A proline in a surface loop sits at the center of this site, surrounded by aromatic side chains from the antibody. The target is a bacterial ILEI/PANDER domain-containing protein, and the binder is an antibody Fv. Every structure and binding verdict here comes from computation, with no experiment behind it.

Target sequence: MAKFKVAHIHEQGNDMIIIPLDSSFNSKTDGQQADAMEAFQIAASSAGLRGAVVLIWKSGSYVKFRGPQQWHPFLKSPGIYQLVMANINKELTIH

Starting binder: VH: QVQLVQSGAEVKKPGASVKVSCKASGYTFTDQYINWMRQAPGQGLEWMGWINPGSGYTKYADKFQGRVTFTLDTSISTAYMELSRLRSDDTAVYYCARFDDDLLALDYWGQGTLVTVSS VL: DVVMTQSPLSLPVTLGQPASISCRSSQSSKFPLRKNLLHWYLQKPGQSPQLLIYKISNRASGVPDRFSGSGSGTDFTLKISRVEAEDVGVYYCMQNFQLPYTFGQGTKLEIK

Folding the sequences together gives this model.
């Protein structure tokens, strides 16, 4: 059983489920990251969270993400990692 | 102490290029975006764009797209702004400034670099 | 582009009197969580701009408490409770809640 912090955002007609991950996520392959994305989406939906999952993590000083392309301009904004961490409002448990 | 120190004033002819440097100290250079602004004599401030020193990603204001390039030398904590095909209305003081991730604001500015473009 | 409109553009003030500067944005943020990214800068004569107020109402380090900021939506105000000689310069509001980032035209504060 693992617990993940979530910034669940409900604005502008869209919902985002933003999940900050440990920096070790950066060493996963593209396929492993895609599988993780799918697993988090299933878990979030099962927990009753509406919206698309966004994964965000650090690689050194570099902020990386995976998520829907429509949110990429927001996710590329300066200070996005600190903004997400300041807006954690839910916890997602994965069994 | 956070400090941004810019290169000295430049005089250029129309059609030339200029490259302004911005050396950062007192913080981890790759943690914070560098923004570039300019201010024509007696005028207001104009945002030119930003660069993420951690990734190299850039954003240019549309007005400057195709004429401006932001680059880095992370080994010496330095950002560069190069503006090409200079015109007389590019005469301005050019500023670099750090974007602070906690304030979500430009908190420290370089001293400015006057670029004069005259025929 | 978000247009930031300041009023007044010229502000002569008697020493010791209050001053107030208005800033209006043409639109609010399209991004979630960024609606309060409105800042104030002071550019003293011959100097670089310096951060005065960030996120509408927070004073930057070293800024005297006679400076205060307020506002919401598209309407923002900077107040100086008692103007001092060192407050002379040009005041700019700036938004970074959406691209491109934009500044107001500036308000020149002078002692009359």
């Amino acid at each position: 059983m693992a617990k993940f912090k979530v910034a669940h955002i409900h604005e502008q007609g869209n919902d985002m489920i933003i999940i900050p991950l440990d920096s070790s996520f950066n060493s996963k392959t593209d396929g492993q990251q895609a599988d993780a994305m799918e697993a988090f989406q299933i878990a979030a939906s099962s927990a009753g969270l509406r919206g698309a999952v966004v994964l965000i993590w650090k690689s050194g000083s570099y902020v990386k993400f995976r998520g829907p392309q429509q949110w990429h301009p927001f996710l590329k904004s300066p200070g996005i990692y600190q903004l997400v961490m300041a807006n954690i409002n839910k916890e997602l448990t994965i069994h | 102490q956070v400090q941004l120190v810019q290169s000295g004033a430049e005089v250029k002819k129309p059609g030339a290029s200029v490259k302004v440097s911005c050396k950062a100290s007192g913080y981890t250079f790759t943690d914070q975006y560098i923004n570039w602004m300019r201010q024509a004599p007696g005028q207001g401030l104009e945002w030119m764009g930003w660069i993420n020193p951690g990734s190299g990603y850039t954003k240019y204001a549309d007005k400057f797209q195709g004429r401006v390039t932001f680059t880095l030398d992370t080994s010496i904590s330095t950002a560069y702004m190069e503006l090409s095909r200079l015109r007389s209305d590019d005469t301005a003081v050019y500023y670099c400034a750090r974007f602070d991730d906690d304030l979500l604001a430009l908190d420290y500015w370089g001293q400015g670099t006057l670029v004069t473009v005259s025929s | 582009d978000v247009v930031m409109t300041q009023s007044p553009l010229s502000l002569p003030v008697t020493l010791g009197q209050p001053a107030s500067i208005s800033c209006r944005s043409s639109q609010s943020s399209k991004f979630p969580l960024r609606k309060n990214l409105l800042h104030w800068y002071l550019q003293k004569p011959g100097q670089s701009p310096q951060l005065l107020i960030y996120k509408i109402s927070n004073r930057a380090s070293g800024v005297p408490d006679r400076f205060s900021g307020s506002g919401s939506g598209t309407d923002f105000t900077l107040k100086i409770s008692r103007v001092e000689a060192e407050d002379v310069g040009v005041y700019y509001c700036m938004q970074n809640f959406q691209l491109p980032y934009t500044f107001g035209q500036g308000t020149k504060l002078e002692i009359k």

Numbering is sequential along each chain, and binder residues are marked heavy or light. At the start, heavy Tyr33, Trp50 and Phe99 gather around that proline, target Pro78. Heavy Thr30 and Asp31 hydrogen-bond to target Ser61, while the light chain's CDR-L1 loop covers a largely nonpolar patch that includes target Ile9, Phe74 and Leu83. Each variant is built on and compared with the reference, the best design so far.

The first variant pairs light Leu33Ile with light Tyr101Val. The leucine rests against target Ile9, Leu83 and Asn87, while the tyrosine only grazes Pro78. With both mutations, the complex is predicted to be more stable, and this becomes the reference. Light Ile33 keeps the leucine's partners and adds target Phe74, while light Val101 makes no consistent contact. Nearby, light Phe31 loses target Pro73 and light Pro32 loses target Phe74. A beta-branched side chain may suit the patch, but neither mutation can be credited separately.

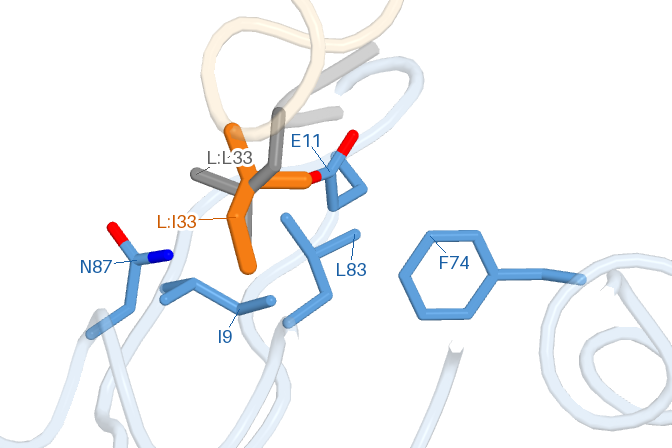
Light Leu33Ile, with the old side chain gray, the new one orange, and target Ile9, Glu11, Phe74, Leu83 and Asn87 blue. Here and below, any dashes link polar atoms that lie close in one sampled model; the text goes by what most predictions agree on, which may be fewer bonds.

The binder is changed by heavy Ser55Thr and Tyr57Gln in CDR-H2, where the serine touches target Tyr62 and the tyrosine lies against target Lys76. What follows for predicted binding is severe impairment. Heavy Thr55 still meets Tyr62, but heavy Gln57 scarcely reaches Lys76, and heavy Asp101 stops packing against target Gly79. Losing a ring alongside the lysine is a plausible cost, though the threonine may contribute.

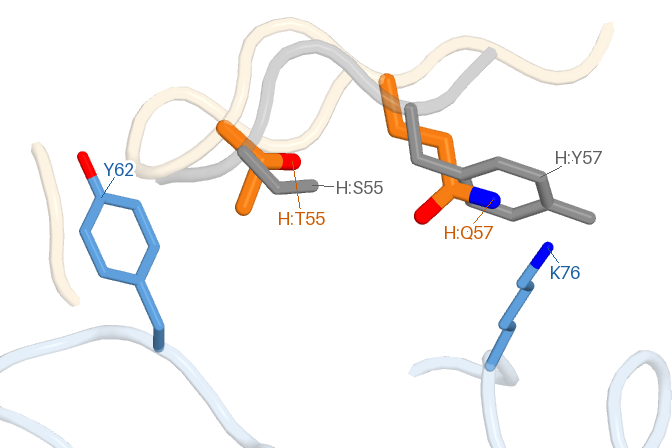
Heavy Tyr57Gln and Ser55Thr beside target Tyr62 and Lys76.

Light Arg34Phe replaces an arginine that leans on target Phe74 and Leu83, both in helices. This variant is expected to bind less strongly. The phenylalanine touches the same residues, so the contacts do not explain the drop; the arginine's charge or flexibility may matter.

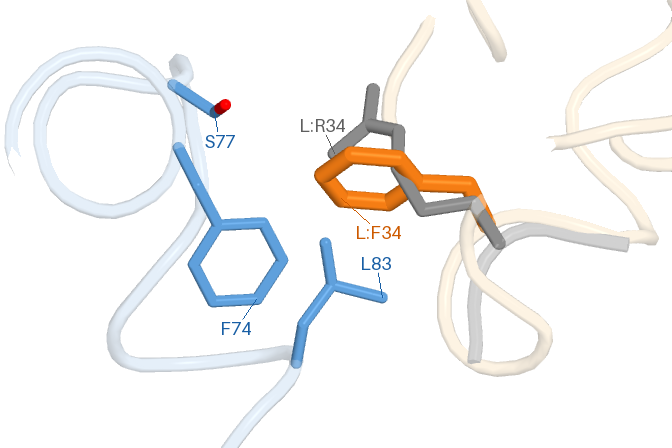
Light Arg34Phe with target Phe74, Ser77 and Leu83.

Light Ile33His alters the residue lodged among target Ile9, Phe74, Leu83 and Asn87. In the model, this mutation strongly disfavors binding. The antibody can no longer be placed reliably, so new contacts cannot be read. A flat, polar ring probably fits this mostly hydrophobic patch poorly.

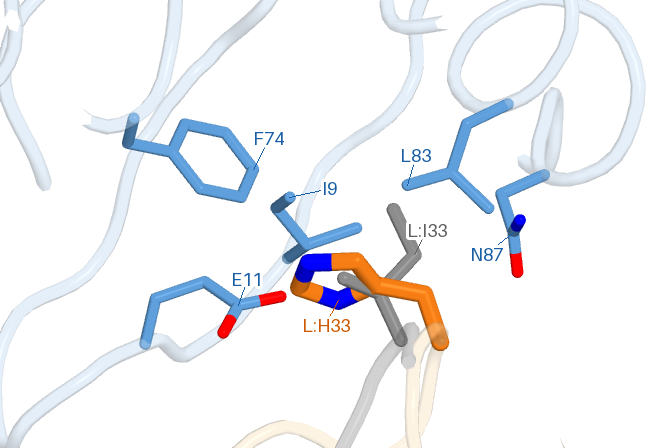
Light Ile33His laid onto the reference pose, near target Ile9, Phe74, Leu83 and Asn87.

Heavy Trp50Leu exchanges the indole that covers target Ser77 and Pro78 for an aliphatic side chain. It is predicted to render the binder far less potent, and no dependable binding geometry emerges. Proline rings stack well on aromatic faces, and leucine likely cannot replace that broad surface.

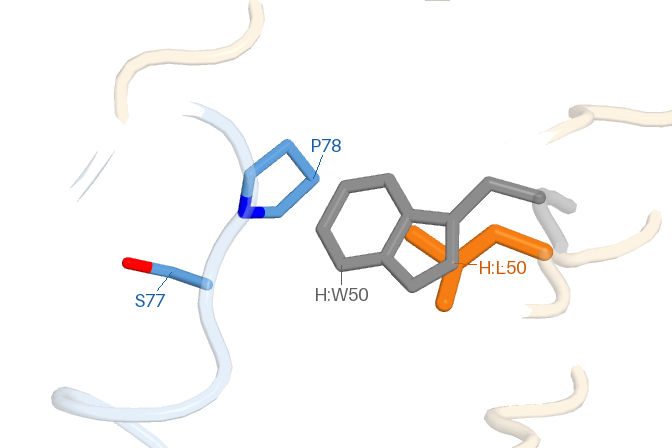
Heavy Trp50Leu next to target Ser77 and Pro78.

Heavy Tyr33Met comes together with heavy Ser55Phe. The tyrosine hydrogen-bonds to the backbone of target Lys76 and presses on Pro78, and the serine contacts target Tyr62. Assuming the binder acquires both, the complex is expected to be much less stable. Its arrangement is uncertain. Methionine offers neither the ring nor the hydroxyl, and phenylalanine may crowd Tyr62, so either could be responsible.

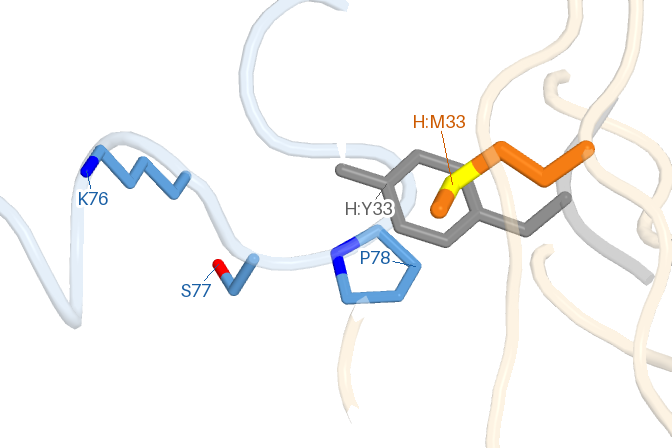
Heavy Tyr33Met with target Lys76, Ser77 and Pro78.

The binder next takes heavy Tyr57Glu and Asp101Thr. The tyrosine flanks target Lys76, while the aspartate, in CDR-H3, hydrogen-bonds to the backbone of target Gly79 and sits against Gly79 and Gln82. The computed result is a steep loss of binding, with no trustworthy pose. Glutamate could in principle pair with the lysine, but any such gain seems outweighed by the missing ring, by threonine's branching close to the target loop, or by both.

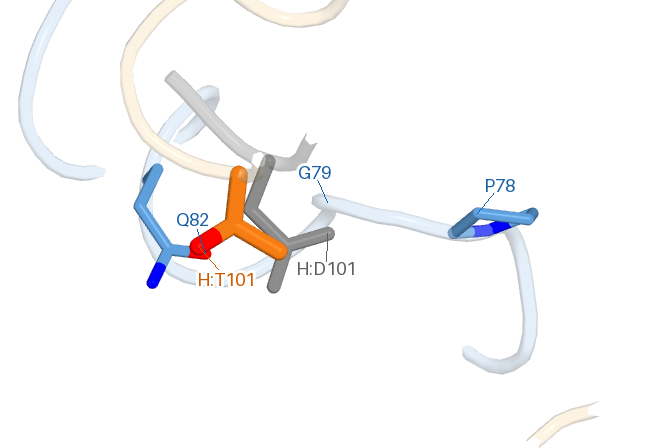
Heavy Asp101Thr beside target Pro78, Gly79 and Gln82.

Heavy Tyr33Asp changes only the tyrosine that spans target Pro78 and the Lys76 backbone. The variant is predicted to bind far less strongly, and its position on the target is unresolved. Aspartate is probably too short to reach the backbone, and it brings a charge where the proline had an aromatic partner.

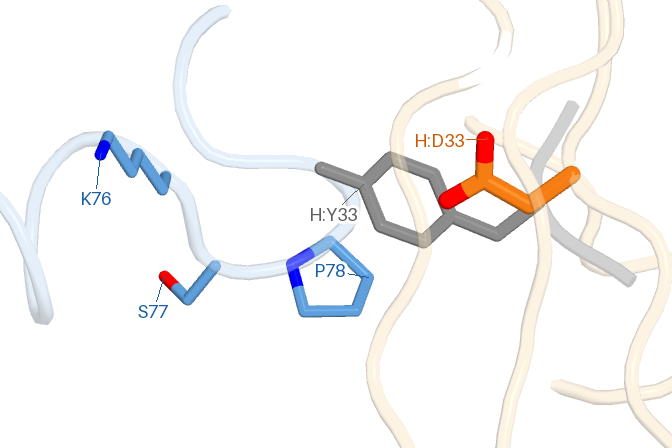
Heavy Tyr33Asp near target Lys76, Ser77 and Pro78.

Heavy Phe99Tyr and light Arg34Ile affect both chains, with the phenylalanine abutting target Pro78 and the arginine target Phe74 and Leu83. Together they sharply disfavor modelled binding, leaving no credible complex to inspect. The added hydroxyl may lack room, and isoleucine gives up the arginine's reach and charge, but the two effects cannot be separated.

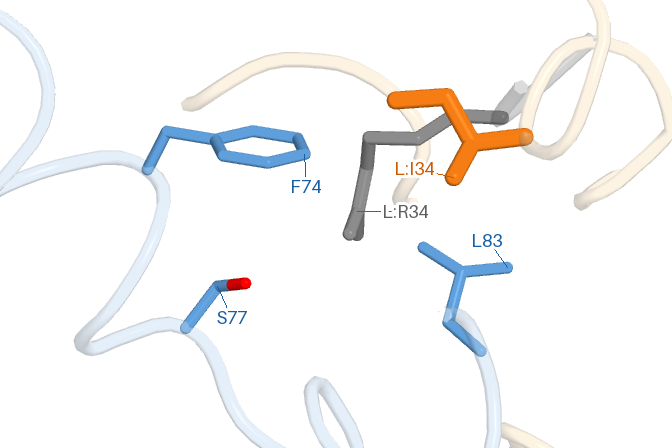
Light Arg34Ile superimposed on the reference pose, with target Phe74, Ser77 and Leu83.

Light Ile33Asn puts an amide where isoleucine meets target Ile9, Phe74, Leu83 and Asn87. It leaves the binder with much lower predicted affinity and no well-defined placement. Since asparagine is fairly close to isoleucine in size, polarity is the likely problem, as with histidine.

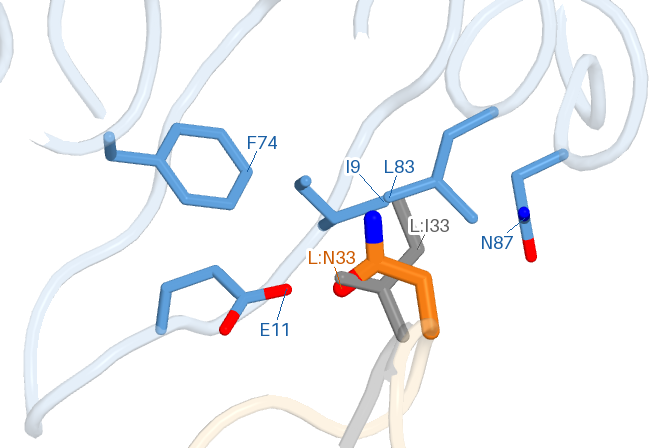
Light Ile33Asn overlaid on the reference pose, among target Ile9, Phe74, Leu83 and Asn87.

Heavy Asp101Asn is combined with light Phe31Ser. The aspartate engages target Gly79 and Gln82, and the phenylalanine touches target Phe74. Given these mutations, the complex is computed to be more stable, and both pass into the reference. Heavy Asn101 preserves the aspartate's packing and backbone hydrogen bond, suggesting that the charge is unnecessary. Light Ser31 trades the aromatic contact for a hydrogen bond to target Glu11, and heavy Asp31 regains the bond to target Ser61 seen at the start. The gain may come from these bonds, the removed charge, or both.

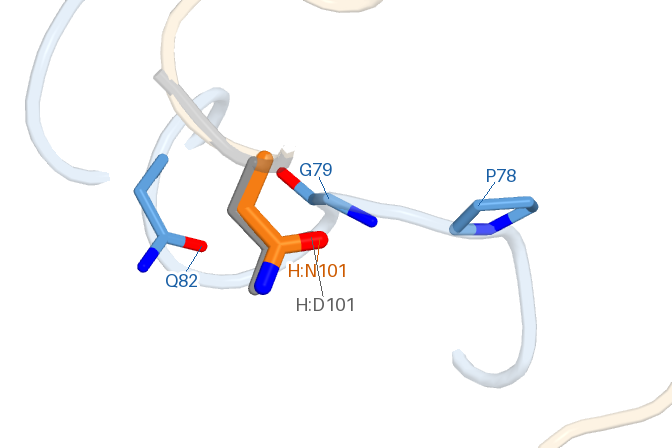
Heavy Asp101Asn with target Pro78, Gly79 and Gln82.

The binder is altered by heavy Leu104Arg and light Ser31Thr, at a leucine lying over target Gly79 and the serine now bonded to target Glu11. A large impairment of binding is predicted, and the model settles on no clear pose. A long, charged side chain may be hard to accommodate against the glycine, although the threonine's share is unknown.

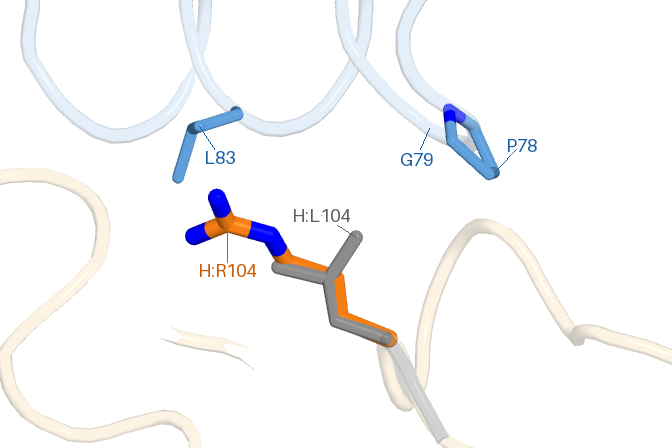
Heavy Leu104Arg placed on the reference pose, near target Pro78, Gly79 and Leu83.

Heavy Trp50Phe and Tyr57Glu replace the CDR-H2 rings that contact target Pro78 and Lys76, respectively. This variant is expected to bind much more weakly. Its interface is too uncertain to describe. Phenylalanine may cover the proline less fully, and every variant lacking heavy Tyr57 so far fares poorly, though always with a second mutation present.

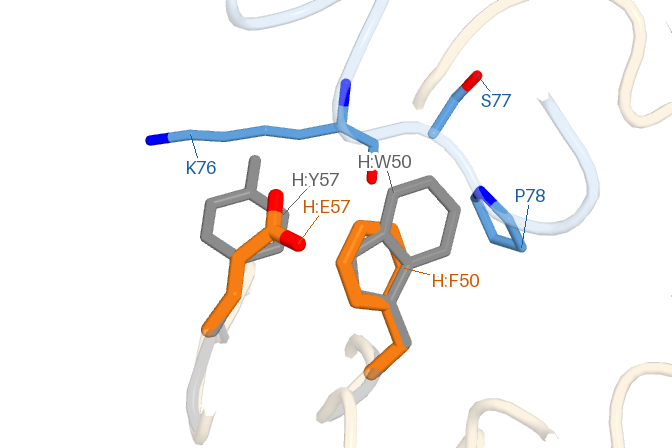
Heavy Tyr57Glu and Trp50Phe laid onto the reference pose, with target Lys76, Ser77 and Pro78.

Light Arg34Thr removes an arginine that, in the current reference, forms a salt bridge with target Glu11, hydrogen-bonds to Ser77 and rests on Phe74. The mutation is computed to disfavor binding heavily. Threonine merely brushes target Leu83 and appears too short to reach the former partners. Taken with the phenylalanine result, this suggests a need for both length and a charged or polar tip.

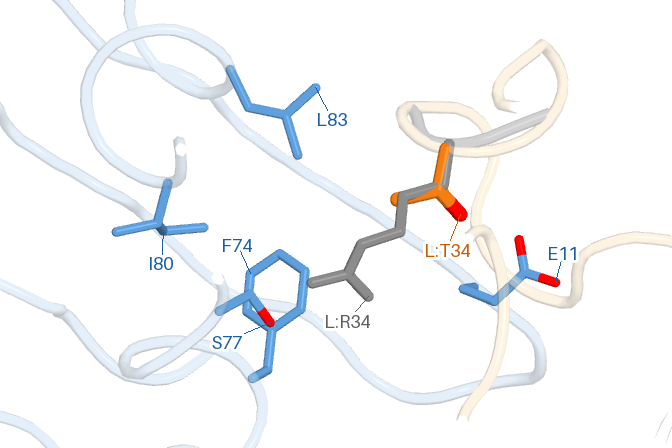
Light Arg34Thr among target Glu11, Phe74, Ser77, Ile80 and Leu83.

Heavy Tyr33Ala is paired with light Ser31Thr. The tyrosine holds target Pro78 and the Lys76 backbone, and the serine bonds to target Glu11. The pair renders the binder far less potent in the prediction. Heavy Ala33 still touches Pro78 but loses the hydrogen bond, and heavy Trp50 picks up target Ser77. Light Thr31 keeps the Glu11 bond and adds packing there. The missing tyrosine is the likelier cause, although the threonine is not tested alone.

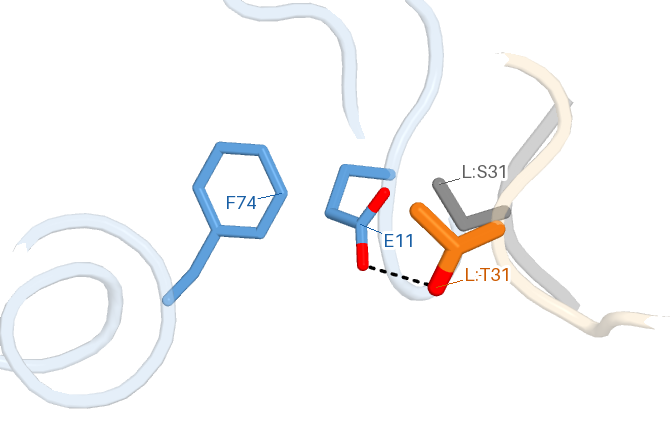
Light Ser31Thr beside target Glu11 and Phe74.

Heavy Gly54Val adds a side chain to a CDR-H2 residue whose backbone hydrogen-bonds to target Tyr62, in a strand. Once the binder carries it, the complex is predicted to be more stable, and the variant becomes the reference. Valine retains the backbone bond and nestles against target Ser61 and Tyr62. It probably helps by covering surface that glycine leaves open.

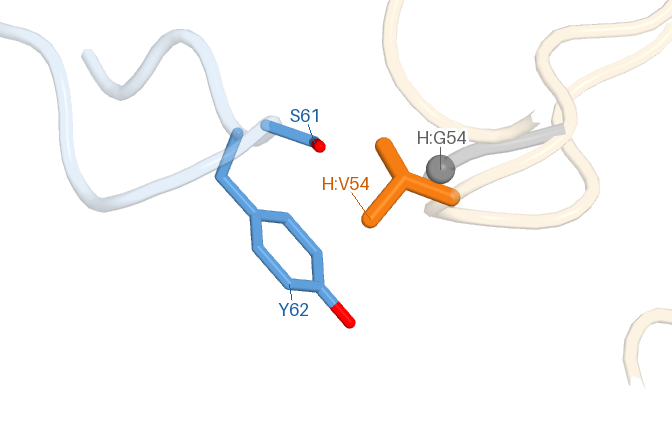
Heavy Gly54Val next to target Ser61 and Tyr62.

The binder is changed by light Ile33Val, trimming one carbon from the side chain that meets target Ile9, Phe74, Leu83 and Asn87. Predicted binding shows essentially no net effect, and the reference keeps isoleucine. Valine loses Phe74 but holds the other partners. That contact therefore seems dispensable here, provided the residue stays aliphatic.

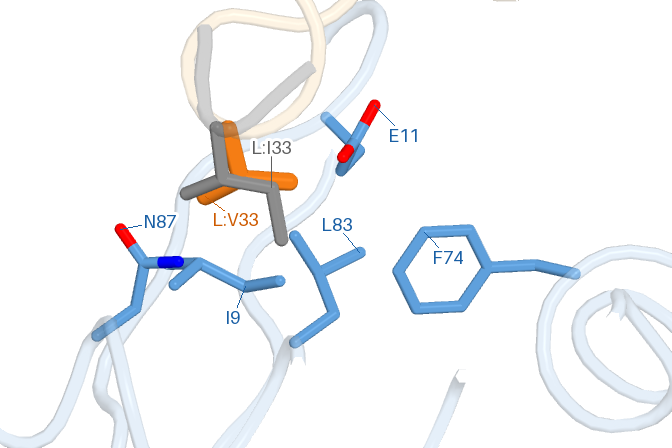
Light Ile33Val with target Ile9, Phe74, Leu83 and Asn87.

Heavy Ser55Tyr enlarges a serine that now only skims target Tyr62. The variant is modelled as binding far less strongly. The new ring does lie against Tyr62, and heavy Tyr33 gains contact with target Ser77, but heavy Val54 loses its backbone hydrogen bond to Tyr62. The bulk probably displaces the loop at a cost that the extra packing cannot repay.

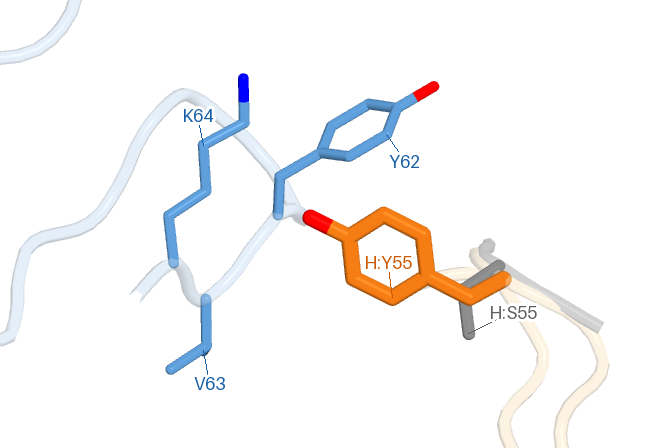
Heavy Ser55Tyr beside target Tyr62, Val63 and Lys64.

The best design overall carries heavy Gly54Val and Asp101Asn with light Phe31Ser, Leu33Ile and Tyr101Val. Its predicted binding is far better than that of the start, and its interface is modelled with confidence.

Final binder: VH: QVQLVQSGAEVKKPGASVKVSCKASGYTFTDQYINWMRQAPGQGLEWMGWINPVSGYTKYADKFQGRVTFTLDTSISTAYMELSRLRSDDTAVYYCARFDNDLLALDYWGQGTLVTVSS VL: DVVMTQSPLSLPVTLGQPASISCRSSQSSKSPIRKNLLHWYLQKPGQSPQLLIYKISNRASGVPDRFSGSGSGTDFTLKISRVEAEDVGVYYCMQNFQLPVTFGQGTKLEIK

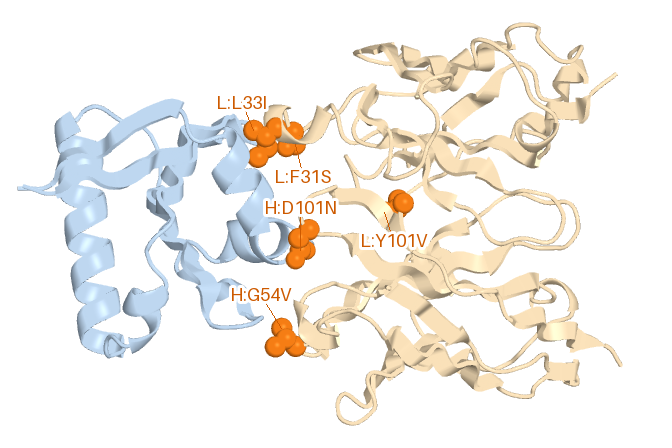
The whole final complex, with the target pale blue, the binder pale orange, and side chains that differ from the start as orange spheres.

The predictions favor a binder that surrounds target Pro78 with aromatic rings. Heavy Tyr33, which also bonds to the target Lys76 backbone, and heavy Trp50 have the clearest support, since replacing either alone is very costly. Heavy Phe99 on the proline, heavy Tyr57 along target Lys76 and heavy Leu104 over target Gly79 and Leu83 also look worth keeping, though that evidence comes from paired mutations. Beside target Gly79 and Gln82, heavy position 101 accepts asparagine or aspartate; the asparagine still packs there in the final model, but without its earlier hydrogen bond.

On the light chain, the predictions favor isoleucine or valine at position 33, facing target Ile9, Leu83 and Asn87. Arginine is preferred at light position 34, although its partners shift between models and only target Leu83 remains in the final one. Serine at light position 31 offers target Glu11 a hydrogen bond. At target Ser61 and Tyr62, the preferred arrangement is hydrogen bonding from heavy Thr30 and Asp31, valine at heavy position 54 with its backbone bond intact, and a small serine at heavy position 55.

The changes to avoid, by these predictions, are removing the rings around the proline, placing polar residues at light position 33, replacing light Arg34 with a short or nonpolar side chain, and adding bulk at heavy position 55.